# Reading a nanobody's interface with a toxin regulator

The starting design is a 126-residue nanobody that lays its three binding loops across the β-strands of a toxin regulator from Erysipelotrichaceae, or possibly one domain of that protein. Every structure and binding outcome here is computed, and nothing has been measured.

Target: MQKAQSEIEKAKEAKRKEEERKKQEEAKRKEEEARKKAEEEARGYETGITYDALARYPDDNFGQKVKFSGEVIQVMNEGDSVTIRLAVDQNYDTVLLATFNKDAMTKGNILEDDIITIYGTSMGDYTYESTFGQMITVPLISVAKIDQ

Starting design: QVQLVESGGGLVQPGGSLRLSCAASGSTGIRLRMGWYRQAPGKQRELVAHIEIFGYTTYADSVKGRFTISRDNAKNTVYLQMNSLKPEDTAVYYCNEERVIVASSSSSPPSRYDSWGQGTQVTVSS

Numbering is sequential along each chain, with no antibody scheme. CDR1 reaches target E78, T99 and Y126, while CDR2 spans from target M76 to Y128. The long CDR3 covers target T99, M123 and S142.

## CDR2 at the strand backbone, CDR3 over target M123

Round 1 tries E52Q. Binder E52, in CDR2, hydrogen-bonds to target Y126 and rests against Y128. Should the binder carry E52Q, its predicted affinity rises, and the mutation is kept. Q52 stays against target Y128 but now bonds to the backbone of T127 and E129. An amide can donate hydrogen bonds as well as accept them, which probably suits exposed backbone better than a carboxylate does.

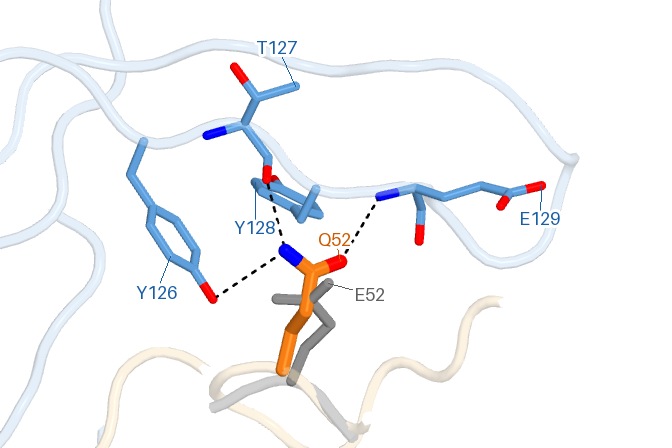
E52Q beside target Y126 through E129, with the old side chain gray, the new one orange and the target's residues blue. Here and below, any dashes link polar atoms that lie close in one sampled model; the description keeps to bonds found in a majority of the models.

Round 2 tries P110F+S111T in CDR3. P110 lies against target T121, M123 and S142, while S111 only grazes M123. This form is predicted to perform far worse than the running best and is dropped. No reliable pose emerges. Trading a compact proline for a bulky ring may disrupt the loop's fit, though the two mutations cannot be separated.

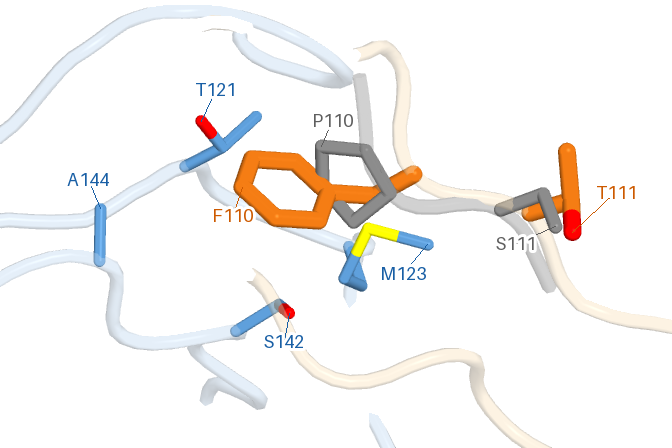
P110F+S111T with target T121, M123, S142 and A144.

Round 3 tries Q52E+S106A. Q52 bonds to the backbone of target T127 and E129, and S106, in CDR3, bonds to target E41. If we introduce the pair, we can expect looser binding, so it is set aside. E52 returns to target Y126, A106 has no stable partner, and binder I53 loses its hold on Y126. This agrees with round 1, although S106A may share the blame.

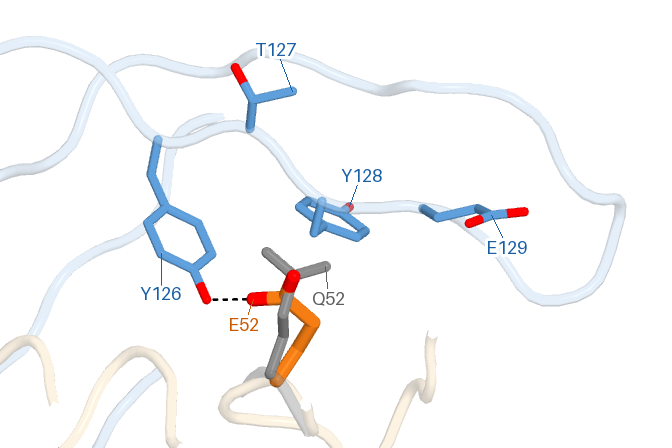
Q52E with target Y126, T127, Y128 and E129.

Round 4 tries V102T+R112E, both in CDR3. V102 touches target T99 and F100. R112 lies along target F62, M123 and L140 and bonds to the backbone of M123 and D125. The pair is predicted to make a far looser binder than the running best and is discarded. The variant cannot be placed with confidence. Added polarity at 102 or a negative charge near target D125 could each be responsible.

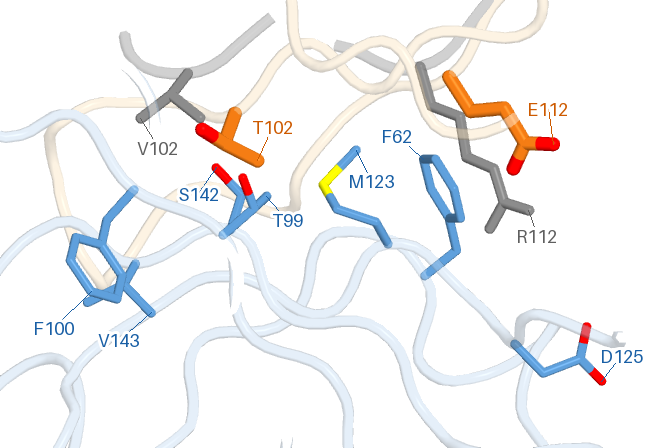
V102T+R112E overlaid on the earlier pose, with target F62, T99, F100, M123 and D125.

Round 5 tries R112K, changing only that arginine beside target M123 and D125. From what the model says, R112K likely diminishes binding greatly, so arginine stays. Again there is no trustworthy pose. Lysine retains the positive charge, so the site seems to need arginine's flat guanidinium group, which can pack while donating hydrogen bonds in several directions.

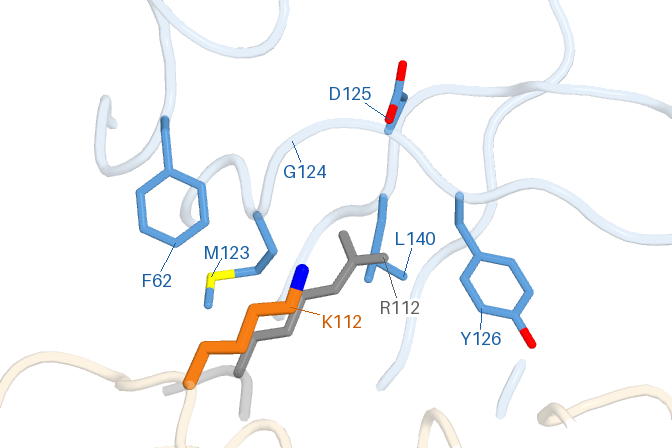
R112K with target F62, M123, D125 and L140.

## The middle of CDR3

Round 6 tries S108Y+P109D, at positions with no lasting target contact. Should the binder carry both, its computed affinity rises, and they join E52Q in the running best. Y108 lies on target S142, V143 and A144, bonding to T121 and to the backbone of T121 and S142. D109 finds no steady partner.

Elsewhere, binder I101 gains a backbone bond to target S142 and binder I30 reaches target F100, while the binder's Q52 and P110 release target E129 and S142, respectively. The tyrosine plausibly anchors a loose stretch of loop.

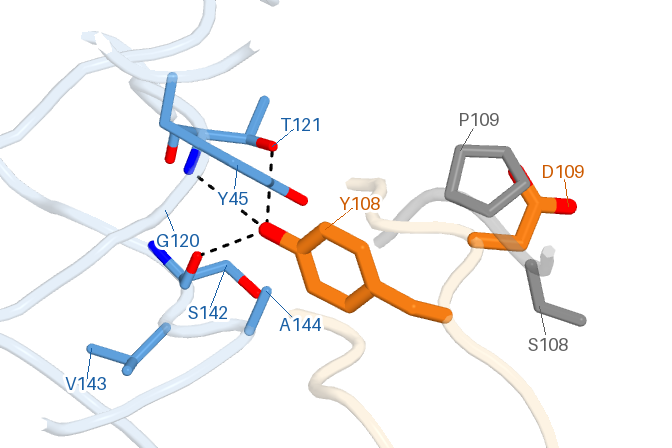
S108Y+P109D with target T121, S142, V143 and A144.

Round 7 tries Y108A, removing the ring beside target T121 and S142 through A144. The Y108A form is modelled as performing worse than the running best, and tyrosine is retained. A108 makes no stable contact, and binder I101 loses its bond to target S142. Because D109 is still present, this points to tyrosine as a contributor in its own right. The value of D109 remains unknown.

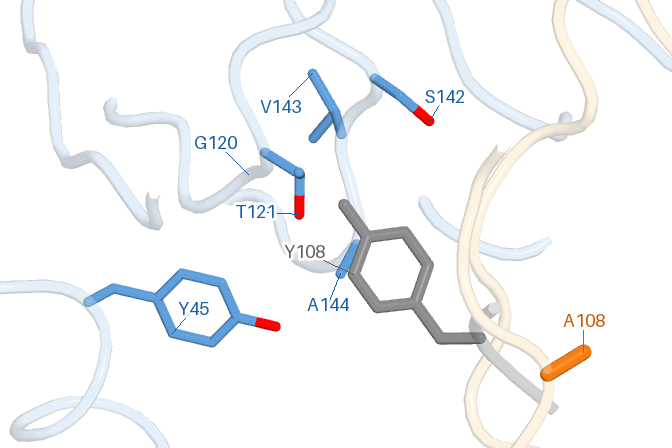
Y108A with target T121, S142, V143 and A144.

## The face around target M76 and E78

Round 8 tries F54Y in CDR2. F54 nestles among target Q74, M76, T83, R85 and L97. If we introduce F54Y, what we see in the prediction is looser binding, so F54 remains. Y54 keeps most of those neighbours, but both it and binder I53 lose target T83. The extra hydroxyl may be awkward to accommodate in this partly hydrophobic patch, where it gains no hydrogen bond.

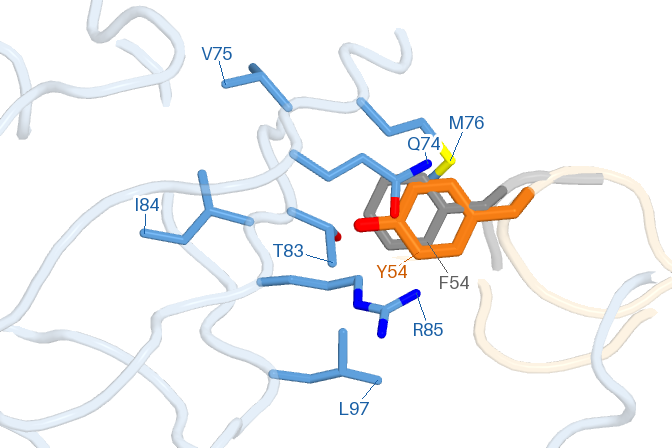
F54Y with target Q74, M76, T83, R85 and L97.

Round 9 tries R31P in CDR1, where R31 forms a salt bridge with target E78. R31P is expected to make the nanobody a looser binder than the running best and is not kept. P31 has no lasting contact, and neighbouring I30 slips off target F100. Losing the charge pair is the simplest explanation, though proline may also distort the loop.

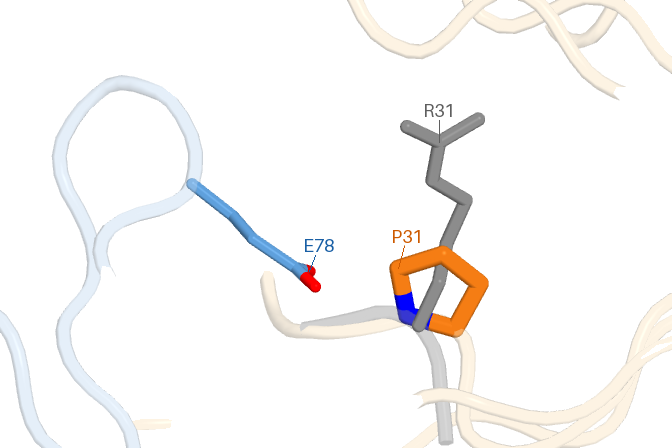
R31P with target E78.

## CDR3 beside target T121 and M123

Round 10 tries S111H, at a serine that only brushes target M123. According to the model, S111H likely diminishes binding, so serine stays. H111 also just brushes M123, while binder V100 gains target T99 and binder I30 loses target F100. These contacts do not clearly explain the result.

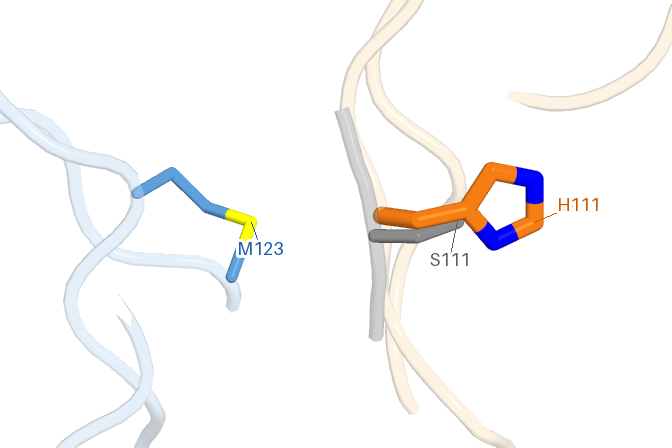
S111H with target M123.

Round 11 tries P110S. In the running best, P110 rests on target T121 and M123. Should the binder carry P110S, its predicted affinity falls, and proline is retained. S110 bonds to target S142, but the pose shifts, and the binder's I101 and Y108 lose their bonds to target S142 and T121, respectively. Proline's rigidity probably positions the loop for those interactions, which the new bond does not repay.

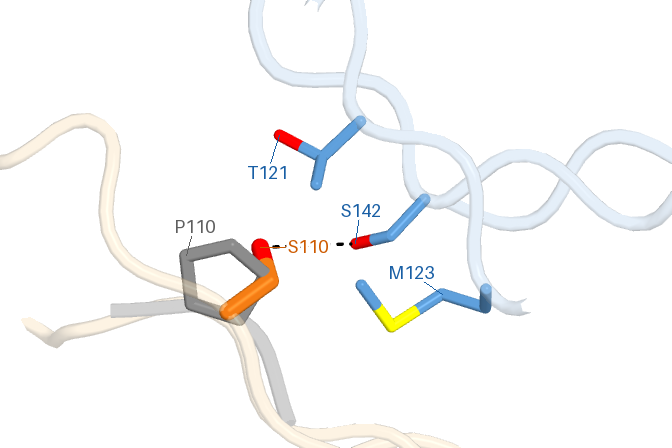
P110S with target T121, M123 and S142.

Round 12 tries V100Y, at a CDR3 valine that sits against target M123. The V100Y form is computed to perform far worse than the running best and is dropped. It yields no dependable pose, so its contacts are unknown. The space may simply be too small for an aromatic ring.

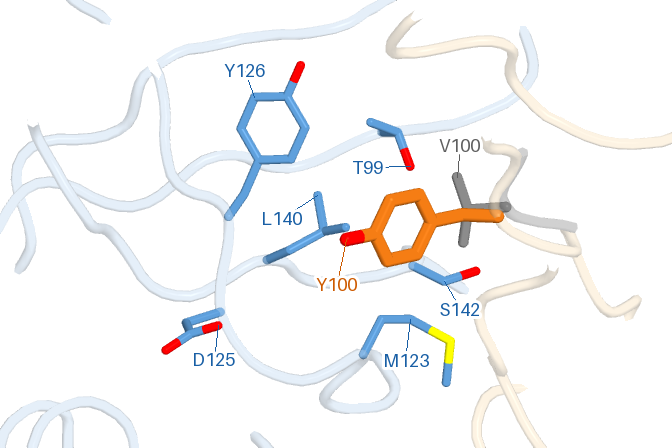
V100Y overlaid on the earlier pose, with target T99, M123, L140 and S142.

## CDR2 at target T83, CDR3 at target T121

Round 13 tries F54L+P110T. F54 occupies the patch around target M76, T83 and L97, and P110 touches target T121 and M123. If we introduce both, the prediction is looser binding, and neither is kept. The nanobody adopts a different pose, with L54 on target T99, M123, L140 and S142, and T110 on target Q74. The loops have roughly traded places, suggesting that one or both original residues help set the orientation.

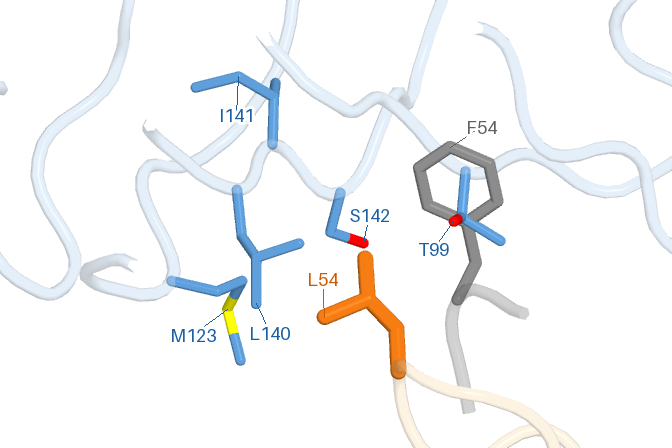
F54L with target T99, M123, L140 and S142, the old binder overlaid on the new pose.

Round 14 tries I53T+P110H. I53, in CDR2, touches target T83 and Y126 and makes a backbone bond to Y126, while P110 lies on target T121 and M123. The pair is predicted to make a much looser binder than the running best and is discarded. T53 keeps only target T83, and H110 only target T121. The pose shifts, and binder R31 loses its salt bridge. Reduced hydrophobic packing and a less rigid CDR3 could both contribute.

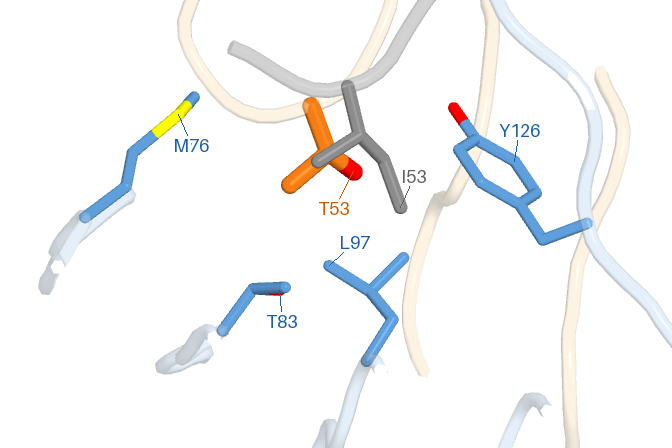
I53T with target M76, T83, L97 and Y126.

Round 15 tries I53M, at the same isoleucine against target T83 and Y126. From what the model says, I53M likely has no real effect on binding, so the running best stands. M53 preserves the packing and the backbone bond, while binder F54 trades target Q74 and T83 for Y128. Another hydrophobic side chain of similar size can apparently do this job.

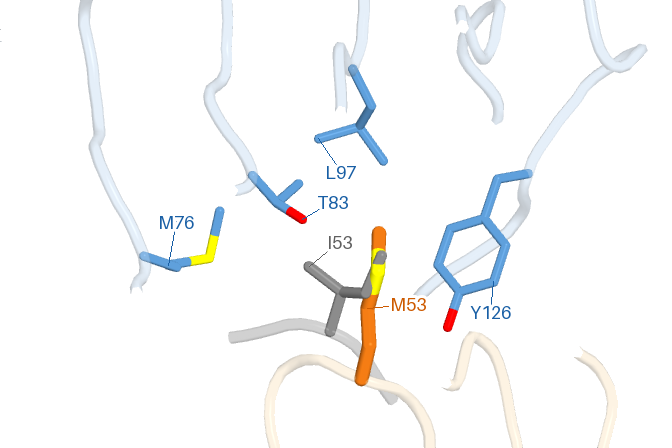
I53M with target M76, T83, L97 and Y126.

## The whole interface

The best design overall is E52Q+S108Y+P109D. It is predicted to bind far better than the starting design, with moderate confidence in the modelled interface.

Final design: QVQLVESGGGLVQPGGSLRLSCAASGSTGIRLRMGWYRQAPGKQRELVAHIQIFGYTTYADSVKGRFTISRDNAKNTVYLQMNSLKPEDTAVYYCNEERVIVASSSSYDPSRYDSWGQGTQVTVSS

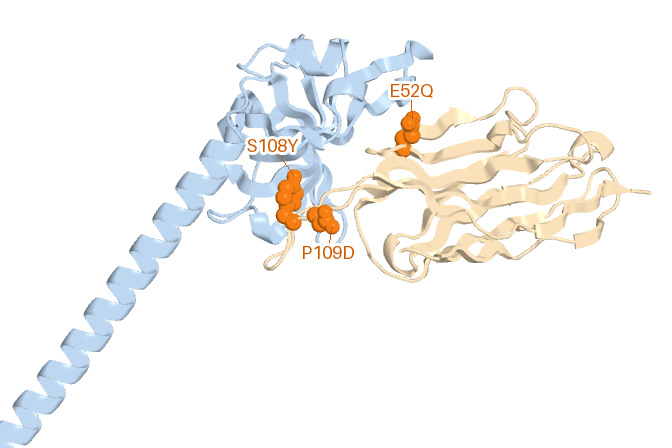
The final complex, with the target pale blue, the binder pale orange and the E52Q+S108Y+P109D side chains as orange spheres.

The predictions favor a binder that hydrogen-bonds to the backbone of the target's strands and packs closely beside them. On the binder, that means a neutral amide at 52, tyrosine at 108 and arginine at 112, supported by main-chain bonds from L32, I53 and I101. They also favor R31 opposite target E78, phenylalanine at 54 against target M76 and L97, and isoleucine or methionine at 53. Over target M123, they prefer a compact valine at binder position 100 and a rigid proline at 110.

They argue against lysine at 112, a large ring at 100, an added hydroxyl at 54, histidine at 111 and proline at 31. Above all, they favor leaving the close fit of CDR3 around target M123 intact, since every variant that alters it is predicted to bind more weakly.